Mutating a minibinder against Gsr3887

Target, the Gsr3887 protein of Gloeobacter violaceus: MTVNVAPIAEEDQSPQPVWVGPFAAARHLGYACARSMERLRPRMPEGICWVKLNSRTVRYNLDALELWAECQGSPDVWAAAVEELRAQRAARVGVL

Starting binder, 82 residues: MRAVAEMSQAEVFREMFRIERRFRRLHRRRRREARGDPARRRRISRIAARFLIHMRLGRRDPSLAHRALRVLIRLHRRLLAQ

The two are predicted to dock like this:
């Protein structure tokens, strides 16, 4: 009931995500080709780490991908990060 | 104790890396102390997740570095309080 963990409210507007194509995403993560991103997508939350713009076009959230890579040894931290990013996305959609 | 607004960008980046190291050590300690306490572990994980998110924002966009550092300092204090 008591919430002493005040949210960090000072900066209520987050920067827009940097969305990139599969080749740029693979290069940023150090993979040799974009095909590696196809294998990774099922392990990552859609909407957070990647989106399909249509049946042939996928975009990746570069910041979310780097978070995913950094949290590979900390599943509880990764789960919390996904929750936080989903909440931020929901707030942006709700402000339309 | 110097105000973040008065720091140069180079000073901000140095402080961001310094606080990241301190945060990582504290995070490991708080997780050990929270063994068997799921609510406390969830709070700690949320703080750590926010720290990582803002650390990356500040590193990627120098125009956000001062704002990011202010947030990182608050999150470090929150973790100290756990």
């Amino acid at each position: 009931m008591t919430v002493n963990v005040a949210p960090i409210a000072e900066e209520d507007q987050s920067p827009q995500p940097v969305w990139v194509g599969p080749f740029a995403a693979a290069r940023h993560l150090g993979y040799a080709c974009a095909r590696s991103m196809e294998r990774l997508r099922p392990r990552m939350p859609e909407g957070i780490c990647w989106v399909k713009l249509n049946s042939r076009t996928v975009r990746y959230n570069l910041d979310a991908l780097e978070l995913w890579a950094e949290c590979q040894g900390s599943p509880d931290v990764w789960a919390a990060a996904v929750e936080e990013l989903r909440a931020q996305r929901a707030a942006r959609v709700g402000v339309l | 104790m110097r105000a973040v607004a008065e720091m140069s960008q180079a000073e901000v980046f140095r402080e961001m890396f310094r606080i990241e190291r301190r945060f990582r050590r504290l995070h490991r300690r708080r997780r050990r102390e929270a063994r068997g306490d799921p609510a406390r572990r969830r709070r700690i994980s949320r703080i750590a997740a926010r720290f990582l998110i803002h650390m990356r924002l500040g590193r990627r966009d120098p125009s956000l570095a001062h704002r990011a550092l202010r947030v990182l300092i608050r999150l470090h204090r929150r973790l100290l309080a756990q």

The site was an acidic, mostly helical surface. The target's D63, E66, E70, D76 and E84 surrounded the nonpolar L67, V77, A80, A81 and L85, with a loop through P15 at one edge. The binder lay against it mainly through its second helix. All structures and outcomes described here came from computation and remain untested predictions. Each mutant was made from, and compared with, the baseline, the highest-ranking design up to that point.

The first mutant combined R50H, I53E and R67M. The binder's R50 had formed a salt bridge with target E84, I53 had rested on target L67, E84 and L85, and R67 had grazed the loop. It ranked far lower, and the model could not place it reliably. A glutamate among leucines and beside another acid was a plausible cause, though it was not tested alone.

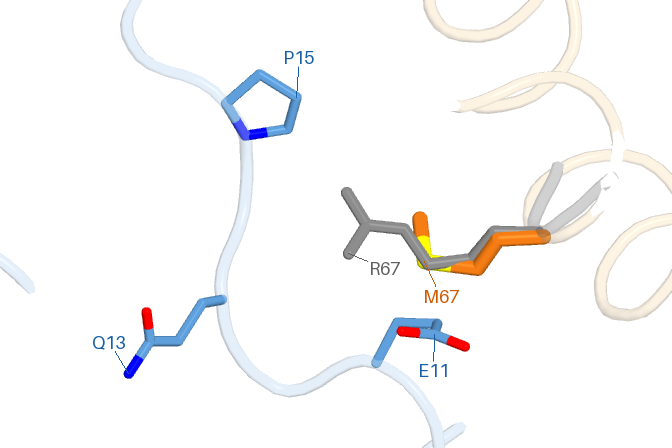
R67M, laid onto the baseline pose near target E11, Q13 and P15, with the old side chain gray, the new one orange and target residues blue. Each close-up shows one of several predicted models, with close polar atoms joined by dashes; the description keeps to bonds found in a majority of the models.

Next came H27I, L57V and R60H. H27 had brushed target V77, L57 had touched target P15, and R60 had paired with target D63. Together they were predicted to weaken binding. I27 made no lasting contact, V57 still reached P15, and H60 hydrogen-bonded to target E66. Histidine is mostly uncharged, so the lost salt bridge was a likely cost.

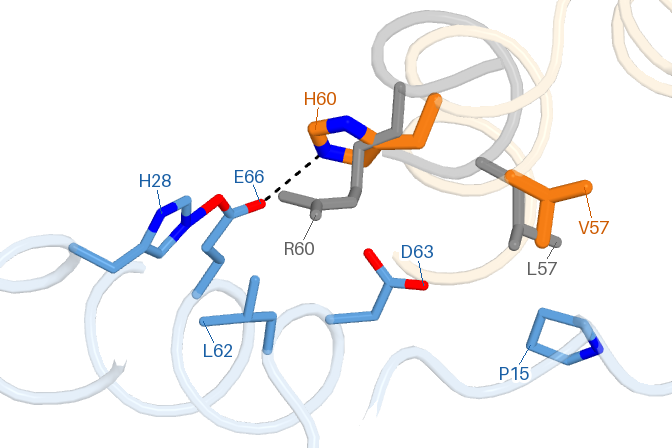
R60H and L57V with target P15, D63 and E66.

A48H, R60N and R78Q replaced an alanine against target V77, the arginine paired with target D63, and an arginine outside the interface. This mutant ranked lower. H48 stayed on V77, Q78 remained uninvolved, and N60 offered D63 a neutral hydrogen bond. Again, giving up the charge at binder position 60 may have mattered.

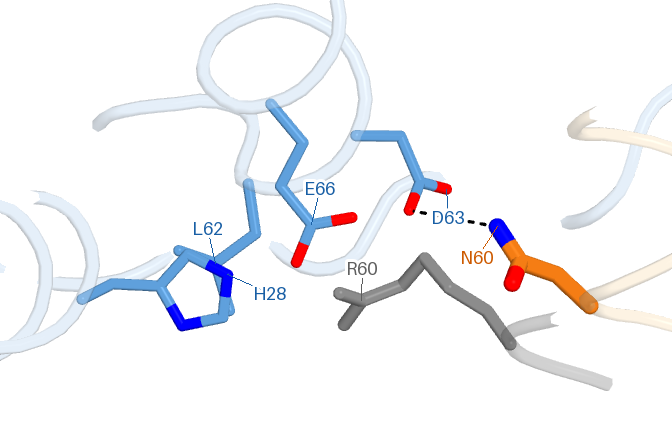
R60N near target D63 and E66.

E20R, R31Q and R50E altered the binder's charges. E20 had sat near the like-charged target E70, while R31 and R50 had bridged to target D76 and E84. The set was predicted to impair binding. Neither R20 nor Q31 held a partner, and E50 faced E84, probably repelling it. The binder shifted, losing its R24 bridge to E70 and its hold on target P15.

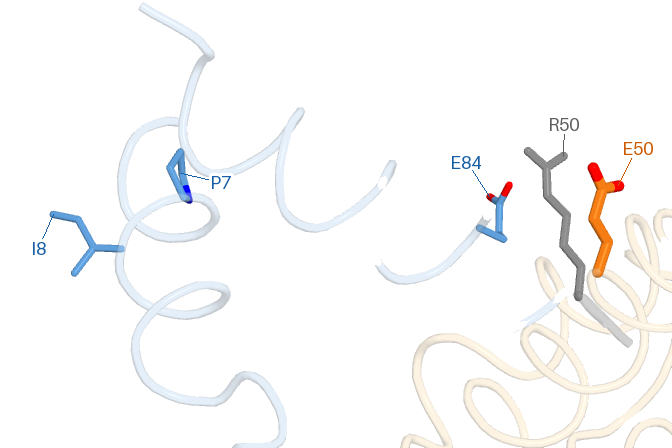
R50E with target P7, I8 and E84.

L57V was then tried alone, shortening the side chain on target P15. It was predicted to be harmless but no improvement, and was not kept. Valine preserved the contact, although the binder's L64 slipped off P15. This pointed to R60H or H27I as the source of the earlier decline.

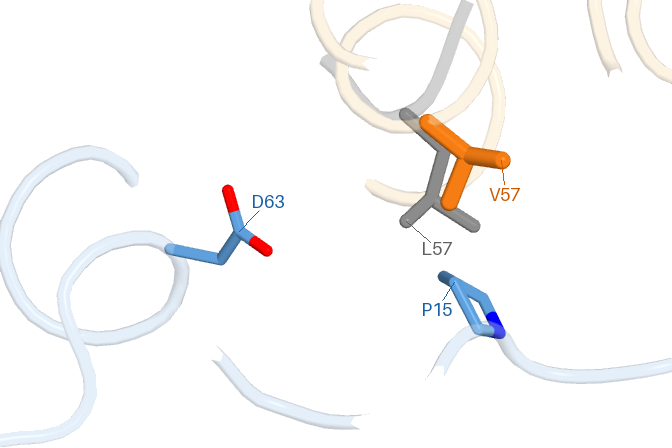
L57V with target P15 and D63.

R50L removed the arginine that bridged to target E84. The ranking hardly moved, and the baseline stayed. Leucine still lay against E84, and the binder's R46 took over the salt bridge. A neighbor could apparently supply the charge.

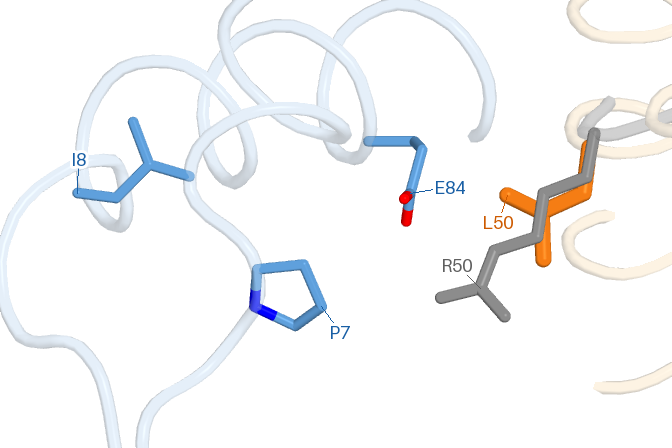
R50L with target P7, I8 and E84.

Q82E changed the binder's terminal residue, which had no stable partner on the target. Predicted binding was essentially unchanged, so it was not carried forward. The glutamate found no partner either, which probably explained its lack of effect.

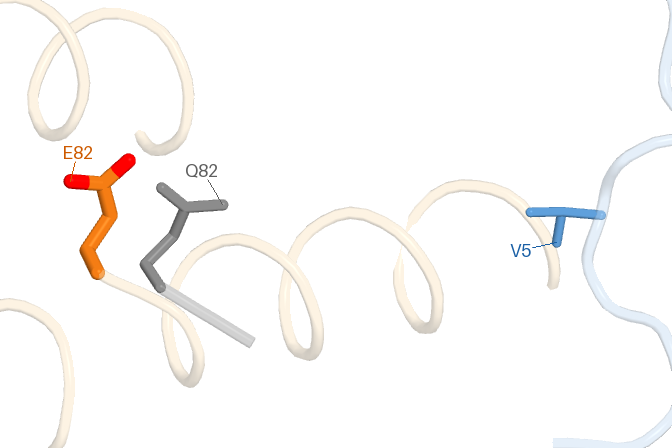
Q82E with target V5.

E20F, R24L and R56E all lay around target E70. E20 had been close to it, R24 had bridged to it, and R56 had paired with both E66 and E70 while covering target L67. The combination was predicted to be very harmful, and no dependable complex emerged. Removing both arginines and adding an acid likely left the binder badly matched to this negative patch.

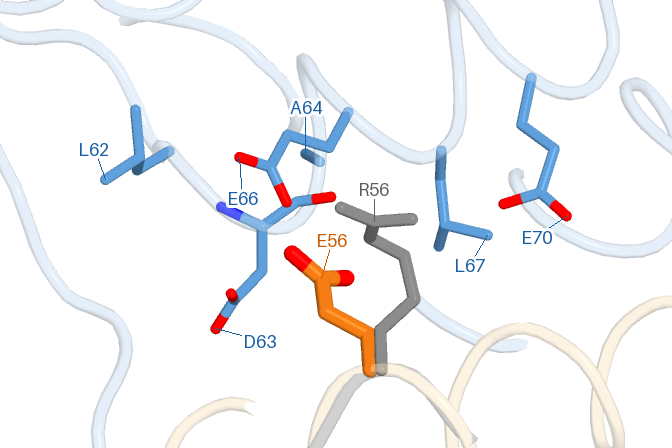
R56E, laid onto the baseline pose, with target D63, E66, L67 and E70.

R50Y, L52V and I53R changed the middle of the second helix, where R50 had met target E84, L52 had touched target L67, and I53 had contacted both, along with L85. The mutant ranked far lower. Its placement was uncertain, but burying arginine among leucines could have been costly even on an acidic target.

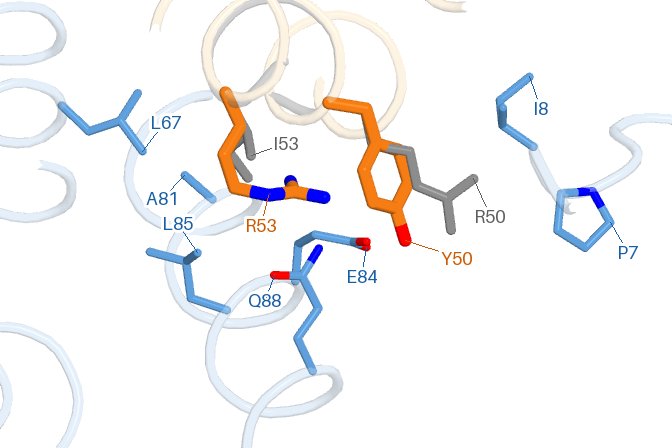
I53R and R50Y, laid onto the baseline pose, with target L67, A81, E84 and L85.

Another mutant carried A5S, L57W and R67A. A5 had been outside the interface, L57 on target P15, and R67 lightly against target Q13 and P15. It was predicted to strengthen binding and became the baseline. W57 spread over target S14 and P15, A67 skimmed target I8, and S5 stayed free. The broad ring probably covered the loop better than leucine, although its share of the gain was not isolated.

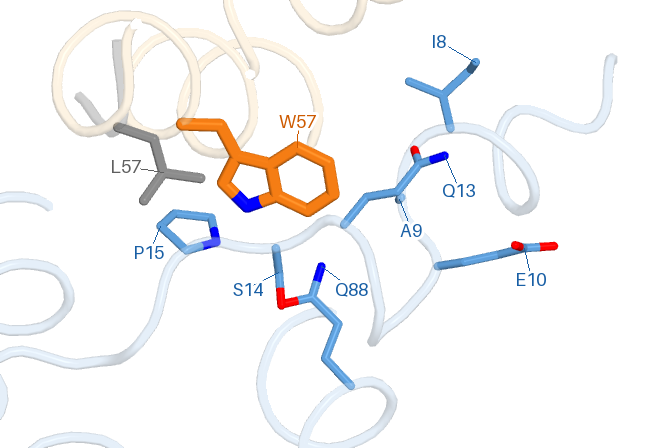
L57W with target Q13, S14, P15 and Q88.

S45I replaced a serine that had hydrogen-bonded to target D76 and touched V77. It ranked higher and was kept. Isoleucine lay against both residues, suggesting that nonpolar contact was worth more here than the hydrogen bond. Elsewhere, the binder's H54 gained target E11, and its A67 and R70 gained target E10, while its R24 and A48 lost their contacts. Some of the benefit may have come from this resettling.

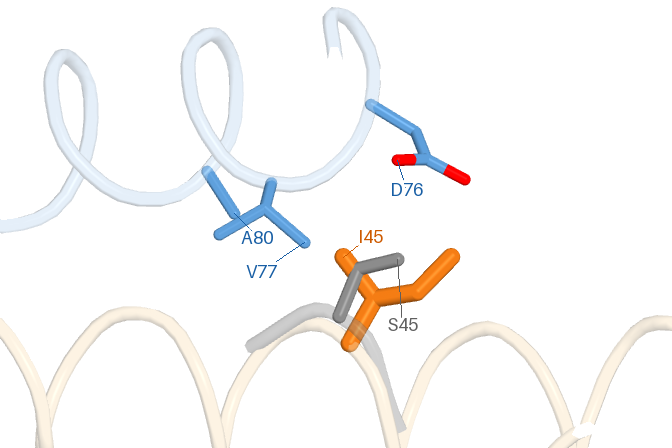
S45I with target D76, V77 and A80.

H27R, I53T and H54R followed. H27 had grazed target V77, I53 now sat on target A81, E84 and L85, and H54 lay against target E11. These were predicted to impair binding severely, leaving no trustworthy arrangement. Threonine may have been too small and polar for the central patch, and the added positive charges did not rescue the design.

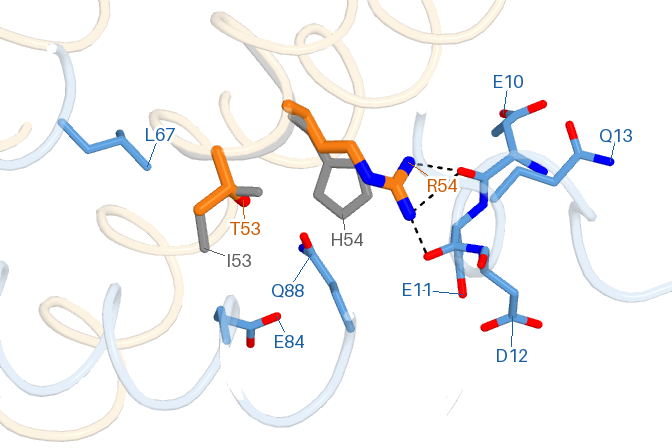
I53T and H54R with target E11, L67, E84 and Q88.

R31T, R56K and V71Y replaced the partner of target D76, an arginine lying across target D63, E66 and L67, and a valine against target E10 and E11. The result ranked far lower. K56 formed salt bridges with target E66 and E70, but T31 lost D76 and Y71 only brushed E11. The binder's I45 also left target V77, and its R50 and H54 left E11. Losses at both ends of the interface seemingly outweighed the new bridges.

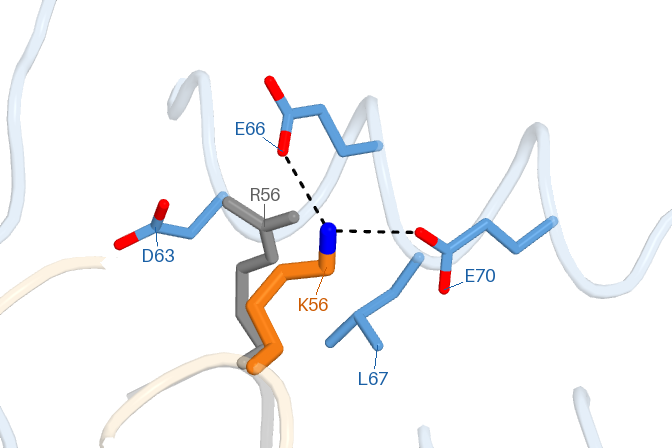
R56K with target D63, E66, L67 and E70.

In R24H, H27M and R56Y, only R56 had been firmly engaged, along target D63, E66 and L67; R24 had been free and H27 marginal. Predicted binding weakened sharply, and the model settled on no convincing complex. Losing the long, positive side chain at position 56 was the likeliest explanation.

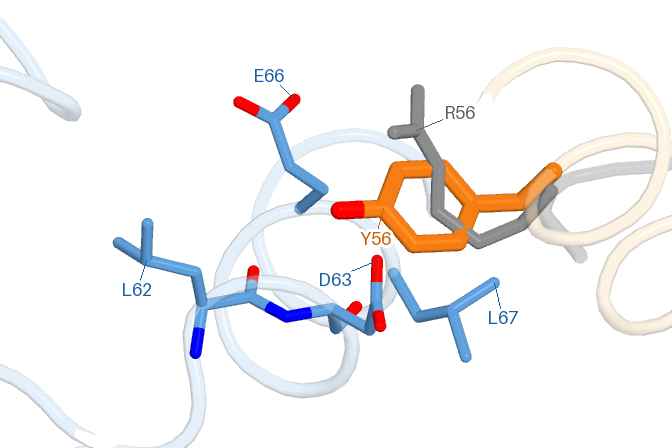
R56Y, laid onto the baseline pose, with target D63, E66 and L67.

H27Y, A68K and V71Q came next. H27 had skimmed target V77, A68 had lacked a partner, and V71 had touched target E10 and E11. The trio was predicted to improve binding and became the baseline. K68 lay along target Q13 and hydrogen-bonded to the backbone of E10 and Q13, while Q71 rested on E11 and Y27 stayed marginal. Lysine's reach plausibly secured the loop, though the credit could not be divided.

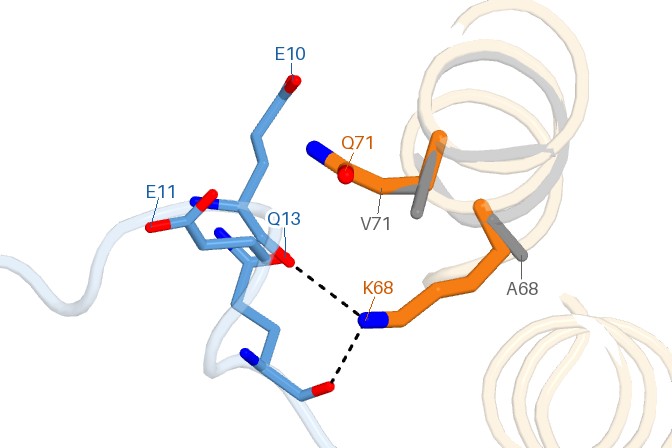
V71Q and A68K with target E10, E11 and Q13.

Y27S, R56Q and A67S changed residues that had grazed target V77, covered target E66 and L67, and touched target E10, respectively. This mutant ranked far lower. The binder adopted a different pose, with Q56 faintly meeting target W19 and G47, S27 near target L67, and S67 unengaged. R56 may have helped hold the original orientation.

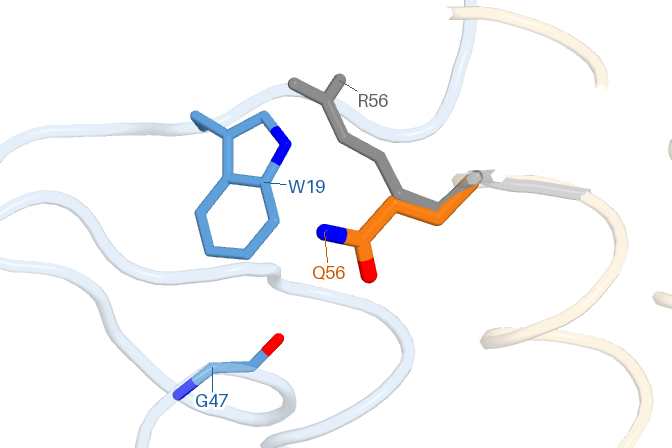
R56Q near target W19 and G47, with the old binder laid onto the new pose.

I45Y, R46L and Q71K altered both ends of the interface. I45 had lain on target D76 and V77, R46 had brushed target A80 and E83, and Q71 had met target E11. They were predicted to be strongly harmful, and the binder could not be positioned with confidence. Tyrosine may have been too bulky at position 45, but no contacts were available to show it.

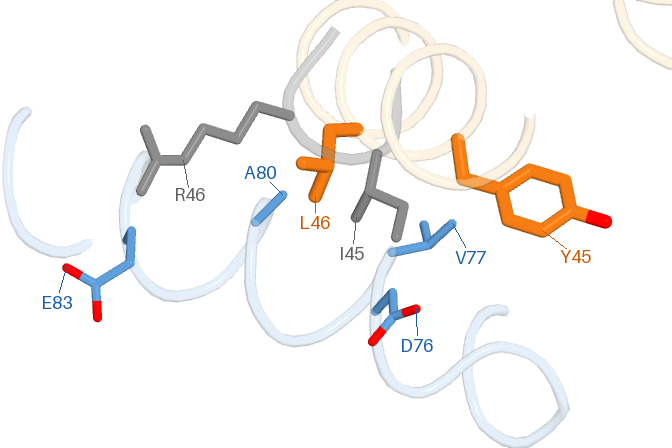
I45Y and R46L with target D76, V77, A80 and E83.

L52T, W57S and R60N shrank their side chains. L52 had lightly touched the area around target L67, W57 had spanned target S14, P15, D63 and L85, and R60 had held target P15, D63 and the Q16 backbone. The mutant ranked far lower. T52 met target C71 and N60 hydrogen-bonded to target E66, but S57 touched nothing consistently. The pose shifted and the binder's H54, D61 and L64 lost their contacts, suggesting that the large residues had anchored the loop.

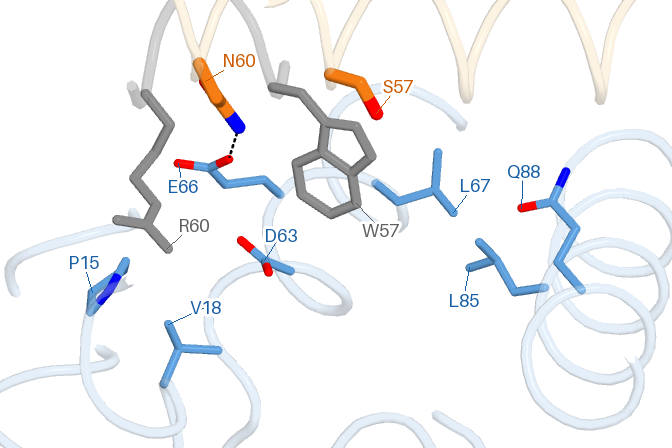
R60N and W57S with target P15, D63, E66 and L85.

R50K, L52Y and L64R replaced the salt-bridge partner of target E84, the lightly engaged L52, and a leucine lying along target Q13, S14 and P15. They were predicted to weaken binding greatly. K50 touched E84 without a bridge, Y52 met target E70 and C71, and R64 held only Q13. The binder's Y27 and A48 gained target V77, but its D61, A67 and K68 lost loop contacts. Since R50L had been tolerated, the loosened loop was the likelier cause.

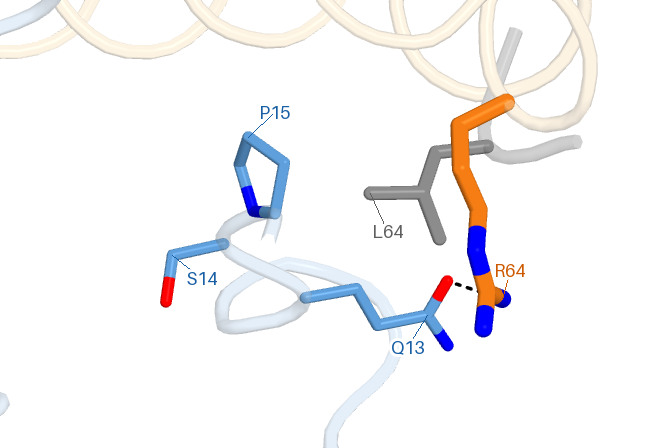
L64R with target Q13, S14 and P15.

The best design carried A5S, H27Y, S45I, L57W, R67A, A68K and V71Q. It ranked far higher than the start, with a confidently predicted interface.

Final binder: MRAVSEMSQAEVFREMFRIERRFRRLYRRRRREARGDPARRRRIIRIAARFLIHMRWGRRDPSLAHAKLRQLIRLHRRLLAQ

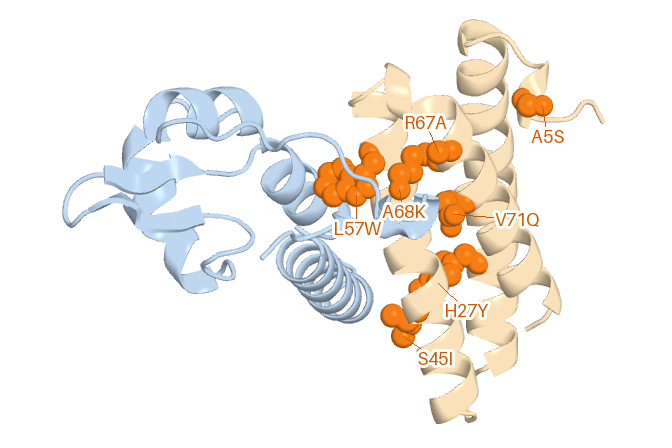
The final complex, with the target pale blue, the binder pale orange and the mutated side chains as orange spheres.

The predictions favored a nonpolar center on the binder: I45 on target D76 and V77, A49 on target A80 and A81, and I53 on target A81, E84 and L85. Around it they favored arginines, with R31 at target D76, R56 along target E66 and L67, and R60 at target D63, while position 50 accepted leucine as well. For the target's stretch from E10 to P15, they favored broad nonpolar cover from W57 and L64, supported by polar contacts from K68, R70 and Q71.

The predictions disfavored polar or charged residues at binder position 53, acids facing the target's acids, and replacement of R56 or R60, even when new polar contacts appeared. These warnings came from combined mutations, so they remained inferences; S45I was the only gain traced to a single change.